Mutating a nanobody against a Rubrivirga DUF2442 protein

The surface this nanobody covers on its target, a DUF2442 domain-containing protein from Rubrivirga, combines a cluster of phenylalanines with acidic side chains and short stretches of helix and strand. The structures and binding effects described here come from computation and were not measured in a laboratory.

Target sequence, possibly one domain of the protein: MALRTIVSARPAHEGVLHVRFASGEERLFDTRPFQRSDFFQRLADPGYFAQVRVEAGTVTWPEGHDFDPGTVFARGEEVGASAGRAR

Starting nanobody: QVKLQQSGGGLVQPGGSLRLSCAASESSYRIVHGGWYRQAPGNQRELVATISSSGRAKYADSVKGRFTISRDNAKNTVYLQMNNLEPGDTAVYYCNLDLMSRGLEVGEYWGQGTQVTVSS

Modelled complex:
Amino acid sequence: MALRTIVSARPAHEGVLHVRFASGEERLFDTRPFQRSDFFQRLADPGYFAQVRVEAGTVTWPEGHDFDPGTVFARGEEVGASAGRAR
Amino acid sequence: QVKLQQSGGGLVQPGGSLRLSCAASESSYRIVHGGWYRQAPGNQRELVATISSSGRAKYADSVKGRFTISRDNAKNTVYLQMNNLEPGDTAVYYCNLDLMSRGLEVGEYWGQGTQVTVSS
């Protein structure tokens, strides 16, 4: 079982999403490595990036860009796991 | 090293159908996004269709209702079903995949291109 369903997402800073999973876990998902591609380069526009929303447990943008929760979980950096953050 | 292998294409009469395939060579990669582009002689390359990681498809206006993009994640393959082909569809078709490896490396890859010719 994978409780990787995303329940909220918002821009944290340029090209990076702050996401929260149904488990309560929060991660920073950096989209910038993907933005080098023809398809995802659209996310480099901050106005467009800010239009992110959660649909059916995925992060989605109006022109059809999305990331599945497995990709977001696997590449996301856990919030508060870094030295000197929440400790 | 991953490579994309395109197949399908060829010569067809107007009104005919073709199915293009684009497979990633390595099973350890997953498709984050897939797309098909085309380029006719003397023209700029144009986007034909895309399919997102959740399977959401989008199409150029010129092919809506005639072309269908799909994906089979188990085979790491993206398809383009082209129906009711017209002479204006004649072009070299290229697949474009965004892949993520098991080691979490991400990259954009392009197929070698396949010729589609629609003529009577």
């Amino acid at each position: 079982m994978a409780l990787r369903t995303i329940v909220s997402a918002r821009p944290a800073h340029e090209g990076v999403l702050h996401v929260r999973f149904a488990s309560g876990e929060e991660r920073l998902f950096d989209t910038r490595p993907f933005q080098r591609s023809d398809f995802f380069q659209r996310l480099a526009d901050p106005g467009y990036f800010a239009q992110v929303r959660v649909e059916a447990g995925t992060v989605t943008w109006p022109e059809g860009h999305d990331f599945d929760p497995g990709t977001v979980f696997a590449r996301g950096e856990e919030v508060g796991a870094s030295a000197g953050r929440a400790r | 090293q991953v490579k994309l292998q395109q197949s399908g294409g060829g010569l067809v009469q107007p009104g005919g159908s073709l199915r293009l395939s684009c497979a990633a060579s390595e099973s350890s990669y997953r498709i984050v996004h897939g797309g098909w582009y085309r380029q006719a002689p003397g023209n700029q390359r144009e986007l034909v269709a895309t399919i997102s990681s959740s399977g959401r498809a989008k199409y150029a206006d010129s092919v809506k209702g005639r072309f269908t993009i799909s994906r089979d994640n188990a085979k790491n393959t993206v398809y383009l079903q082209m129906n009711n082909l017209e002479p204006g569809d004649t072009a070299v078709y290229y697949c474009n995949l965004d892949l993520m490896s098991r080691g979490l490396e991400v990259g954009e890859y392009w197929g070698q291109g396949t010729q589609v010719t629609v003529s009577s």

Numbering runs sequentially along each chain, without an antibody scheme. Mutations are always in the nanobody, and target residues are marked as such. Each variant is built on the best design so far and compared with it.

What does D98->E do? D98, in CDR3, hydrogen-bonds to target S37 and rests against target F40.

Result: The variant is predicted to bind worse. Glutamate keeps both contacts and reaches target F34, but framework Y37 loses its hydrogen bond to target D38, and V106 leaves target P33. The extra length may unsettle its neighbours.

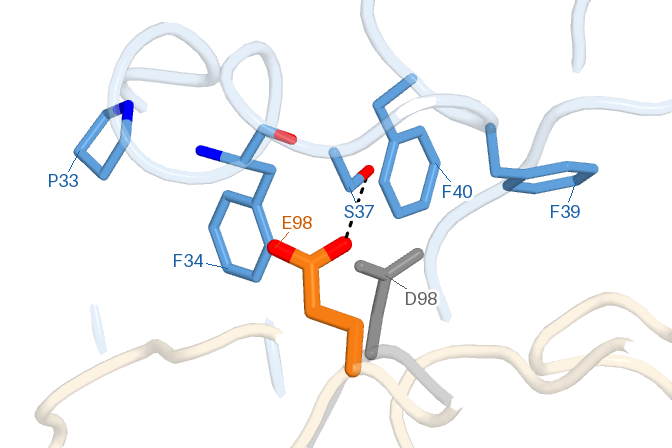
D98->E near target F34, S37 and F40, with the old side chain gray, the new one orange and target residues blue. Only one of the repeated predictions is pictured each time, with dashes for its possible hydrogen bonds; some don't hold up in repeat predictions, and the text doesn't count them.

How does H33->F + K58->N fare? H33, in CDR1, lies against target F39 and F40, while K58, in CDR2, touches target E63.

Result: The pair is predicted to weaken binding. F33 meets the same two rings, but N58 hardly reaches target E63. Losing a positive charge near that acid could matter, though either mutation may be responsible.

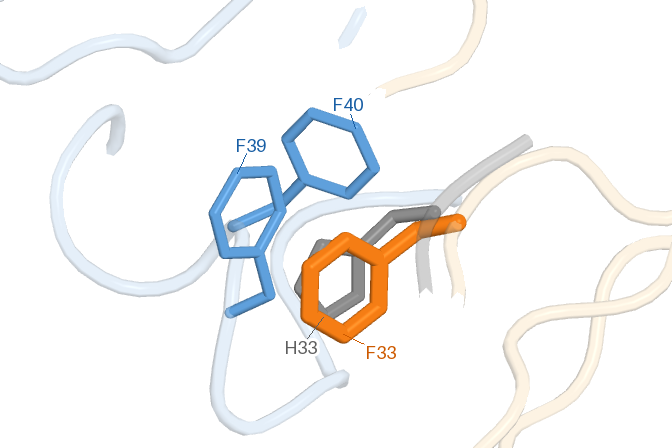
H33->F beside target F39 and F40.

What about S53->N? This CDR2 serine hydrogen-bonds to target D66 and the backbone of target D68, and also leans on D68.

Result: This variant is predicted to bind better and becomes the best design so far. Asparagine gives up the side-chain bond to target D66, but keeps the other contacts and adds packing on target F67 and a hydrogen bond to target T71. Its longer, neutral amide seems well suited to bridging this polar patch.

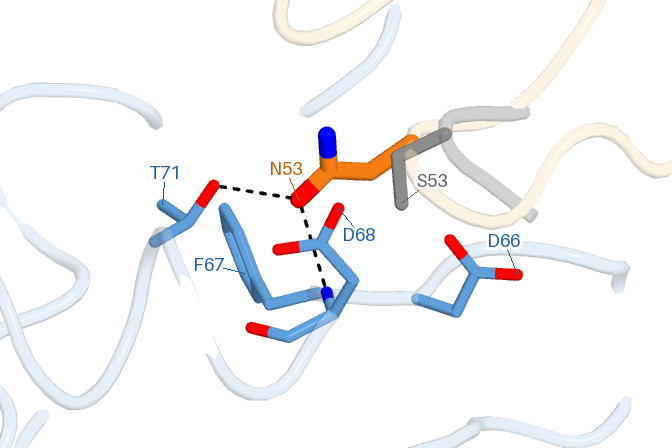
S53->N among target D66, F67, D68 and T71.

What happens with H33->A + L104->K? H33 sits on target F39 and F40. L104, in CDR3, contacts target A74 and R75, and its backbone hydrogen-bonds to R75.

Result: The model expects a stronger binder, so both mutations join N53 in the best design so far. Alanine still touches both rings, perhaps with less crowding. K104 keeps only the backbone bond, and the nanobody's E108 now lies near the like-charged target D38. These contacts do not explain the gain, and this variant alone cannot divide the credit.

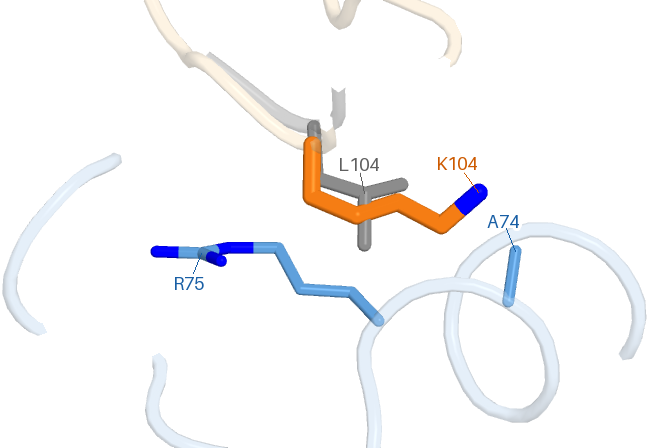
L104->K beside target A74 and R75.

And V32->I + S52->V? V32, in CDR1, nestles among target F34, F40 and F67. S52, in CDR2, hydrogen-bonds to target D66.

Result: Predicted binding is far worse. I32 adds contact with target T71, but V52 can only rest against target D66. N53 loses target F67 and its bonds to D68 and T71, while R30 gains a salt bridge to target D68 and R56 contacts target G64. The missing hydroxyl or the added bulk may disturb CDR2.

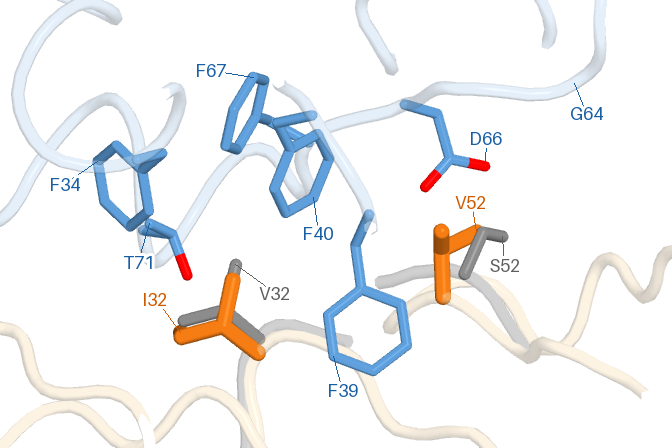
V32->I + S52->V with target F34, F40, D66, F67 and T71.

What comes of K58->Y + K104->Q? K58 now hydrogen-bonds to the backbone of target E63, and K104 uses its own backbone to bond to target R75.

Result: By the model, this variant is much less likely to bind. Y58 trades the hydrogen bond for packing, while Q104 keeps its backbone bond and touches target A74. R30 takes over from N53 in bonding to target D68 and T71. Removing two positive charges may be costly against an acidic surface.

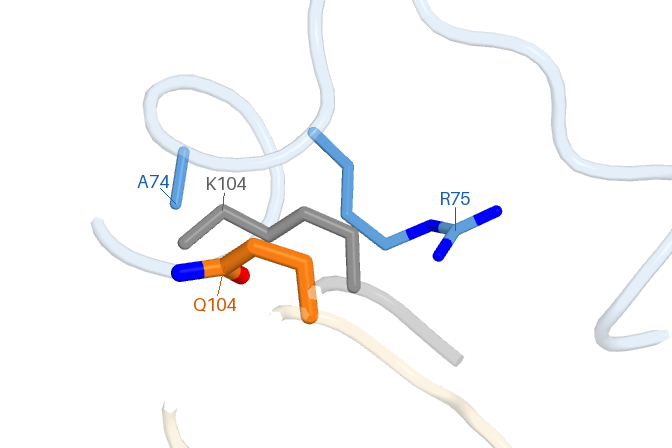
K104->Q beside target A74 and R75.

How about V32->L + S52->D? The valine contacts target F34, F40 and F67, and the serine bonds to target D66.

Result: A far weaker binder is expected, and the model cannot place it reliably on the target. Aspartate would put a negative charge beside target D66, and leucine may fit the rings poorly, but the two effects cannot be separated.

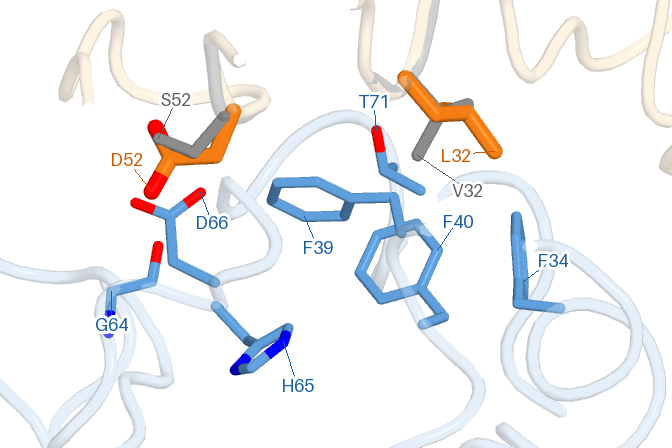
V32->L + S52->D laid onto the earlier design's pose, near target F34, F40 and D66.

What does A33->H do? It restores the original histidine where alanine touches target F39 and F40.

Result: The reversal is predicted to weaken binding. Histidine contacts both rings, but T50 loses its hold on target F39, which suggests crowding. This isolates a benefit from A33, while the value of K104 remains uncertain.

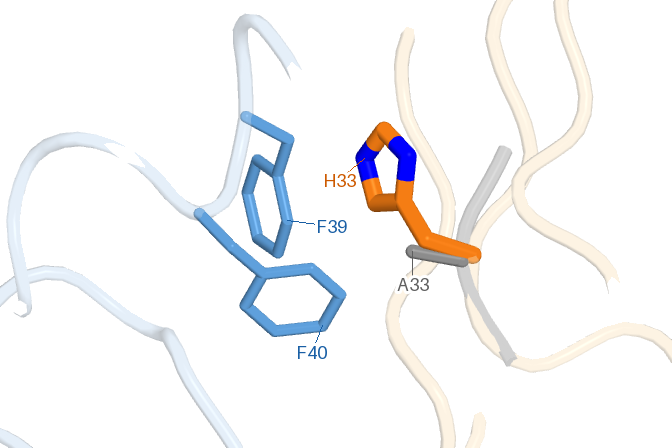
A33->H beside target F39 and F40.

What about S54->D? This CDR2 serine hydrogen-bonds to target D66 through both its backbone and its side chain.

Result: The variant is predicted to bind far worse, with no dependable binding position. Replacing a hydrogen-bond donor with a carboxylate probably turns an attraction to target D66 into repulsion.

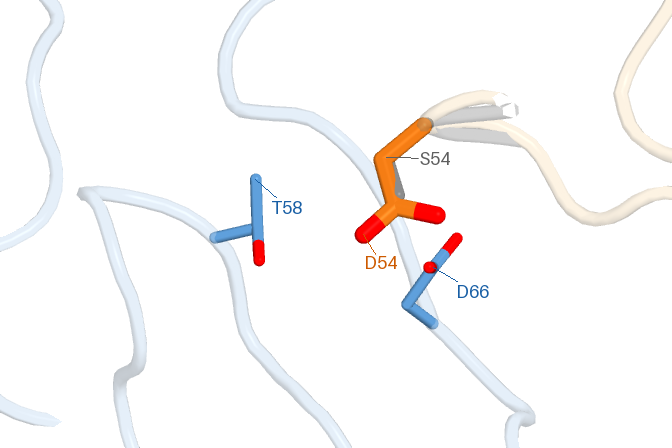
S54->D laid onto the earlier design's pose, near target T58 and D66.

How does T50->I fare? T50, in CDR2, sits against target F39.

Result: The model makes binding much less likely. Isoleucine still touches target F39, so the contacts leave the drop unexplained. A purely hydrophobic side chain may suit this spot less well than the neighbouring ring suggests.

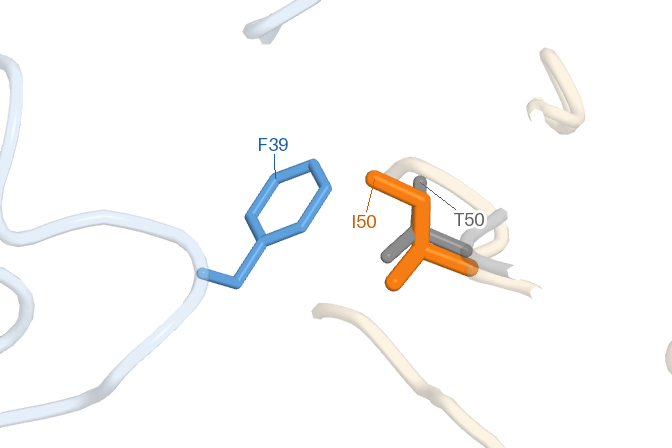
T50->I beside target F39.

What happens with S54->T + N96->H? S54 bonds to target D66, while N96, in CDR3, only grazes target D38.

Result: Together they are predicted to weaken binding greatly. T54 keeps the bonds and adds packing on target T58, D66 and D68, and H96 brushes target F39. E108 loses its hydrogen bond to the backbone of target D38, along with their close like-charge pairing. Either larger side chain could be shifting the fit.

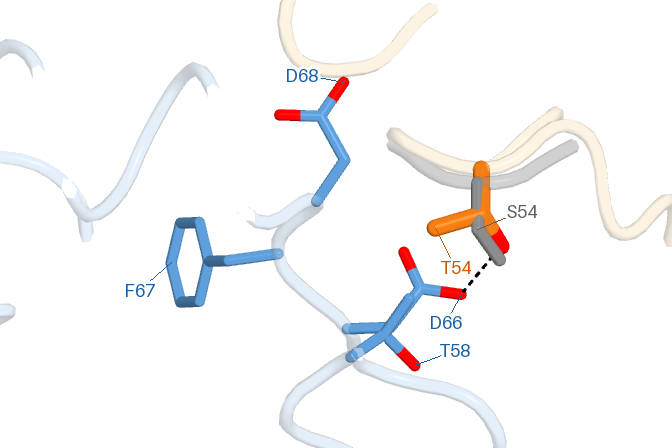
S54->T among target T58, D66, F67 and D68.

And I51->F? This CDR2 residue has only marginal contact with target F39.

Result: A weaker binder is expected. F51 is just as marginal, and although S52 now touches target F39, V32 loses target F67 and N53 stops packing on target D68. The ring probably acts indirectly, by reshaping the loop.

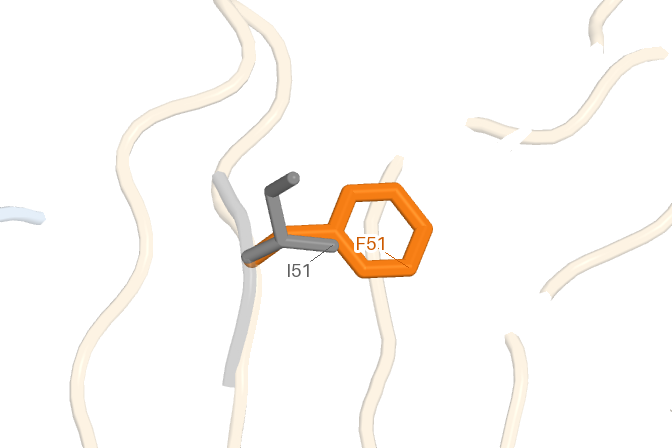
I51->F, with no target residue close enough to be drawn.

What does V32->L + N53->K do? V32 sits among the target's phenylalanines, and N53 contacts target D66, F67, D68 and T71.

Result: This pair is far less likely to bind, by the model, which finds no convincing placement. Both positions are closely surrounded by the target, so either replacement might fail to fit.

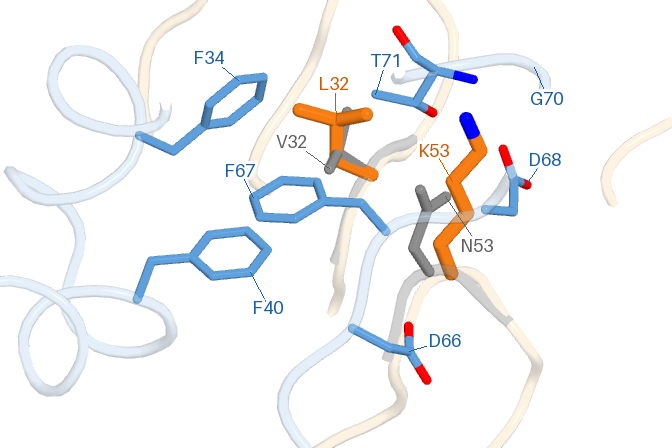
V32->L + N53->K laid onto the earlier design's pose, near target F34, F40, D66, F67, D68 and T71.

What about N53->K alone? The asparagine's partners include the backbone of target D68 and the side chain of target T71.

Result: Predicted binding is again far worse, and the placement is uncertain. Lysine is enough to cause a large drop without L32. Despite the nearby acids, it is probably too long to reproduce the amide's hydrogen bonds.

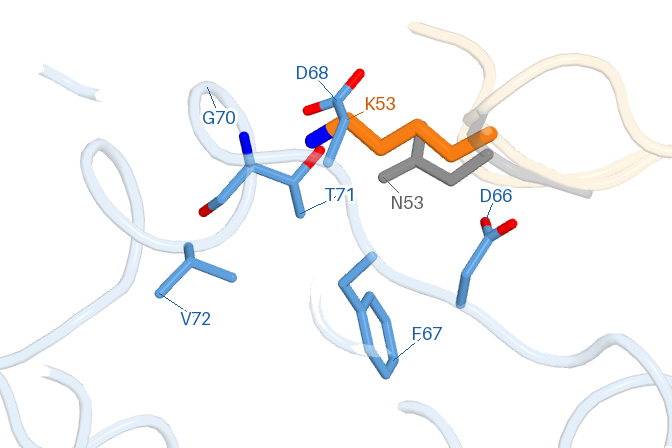
N53->K laid onto the earlier design's pose, near target D66, F67, D68 and T71.

How does R30->L + I51->G fare? R30, in CDR1, has no consistent target contact in the best design so far, and I51 only skims target F39.

Result: The variant is expected to be much weaker, with no trustworthy docked arrangement. Direct contacts offer little explanation. Glycine may loosen CDR2, or the arginine's charge may help from a distance.

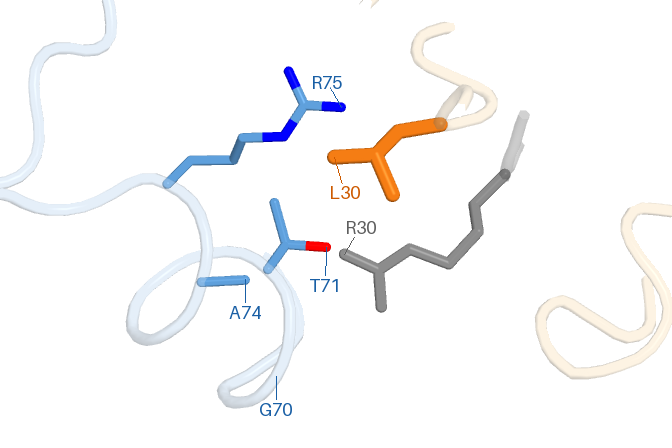
R30->L with target G70, T71, A74 and R75.

What comes of T50->R? The threonine's contact is with target F39.

Result: Predicted binding is about the same, and the mutation is not kept. Arginine retains target F39 and hydrogen-bonds to the backbone of target E63, while E108 is no longer close to target D38. Size alone therefore seems unlikely to explain the isoleucine outcome, and a polar group may be what matters.

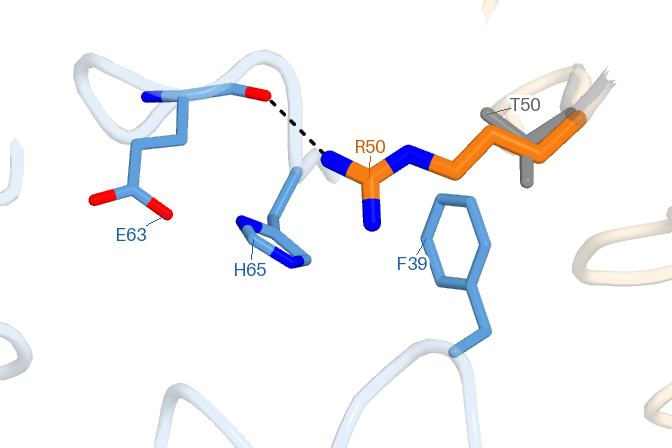
T50->R near target F39, E63 and H65.

What happens with A33->T + R56->S? A33 touches target F39 and F40. R56, in CDR2, lies loosely near target E55, T60, W61, G64 and D66.

Result: The model predicts far worse binding and settles on no clear position. Threonine may crowd the rings, or serine may forfeit a useful attraction to the acids.

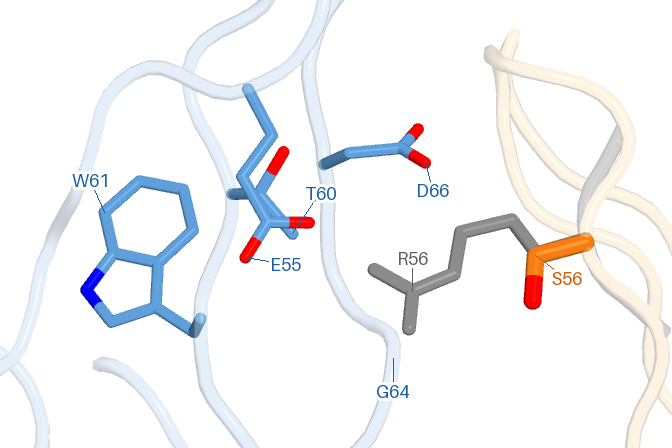
R56->S laid onto the earlier design's pose, near target E55, T60, W61, G64 and D66.

The best design overall carries H33->A + S53->N + L104->K. It is predicted to bind far better than the starting nanobody, and its interface is modelled with confidence.

Final nanobody: QVKLQQSGGGLVQPGGSLRLSCAASESSYRIVAGGWYRQAPGNQRELVATISNSGRAKYADSVKGRFTISRDNAKNTVYLQMNNLEPGDTAVYYCNLDLMSRGKEVGEYWGQGTQVTVSS

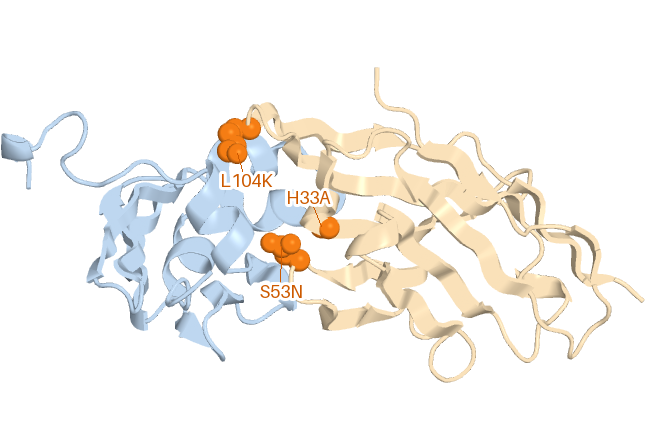
The whole final complex, with the target pale blue, the nanobody pale orange and side chains that differ from the start as orange spheres.

The predictions favor compact hydrophobic side chains against target F34, F39, F40 and F67: alanine at nanobody position 33, and valine at 32, though alternatives to that valine were tried only in pairs. Along target D66 to T71, they favor small, neutral hydrogen bonders, namely S52, N53 and S54. Position 50 accepts threonine or arginine, and K58 bonds to the backbone of target E63. Nanobody Y37, D98 and E108 hold target S37 and D38, while M100, V106 and the backbone of K104 meet target R75.

The predictions argue against acids facing target D66, lysine at 53, isoleucine at 50, and extra bulk at 33, 51 or 98. They also suggest keeping the nanobody's positive charges near this acidic surface, although each was removed only alongside another mutation.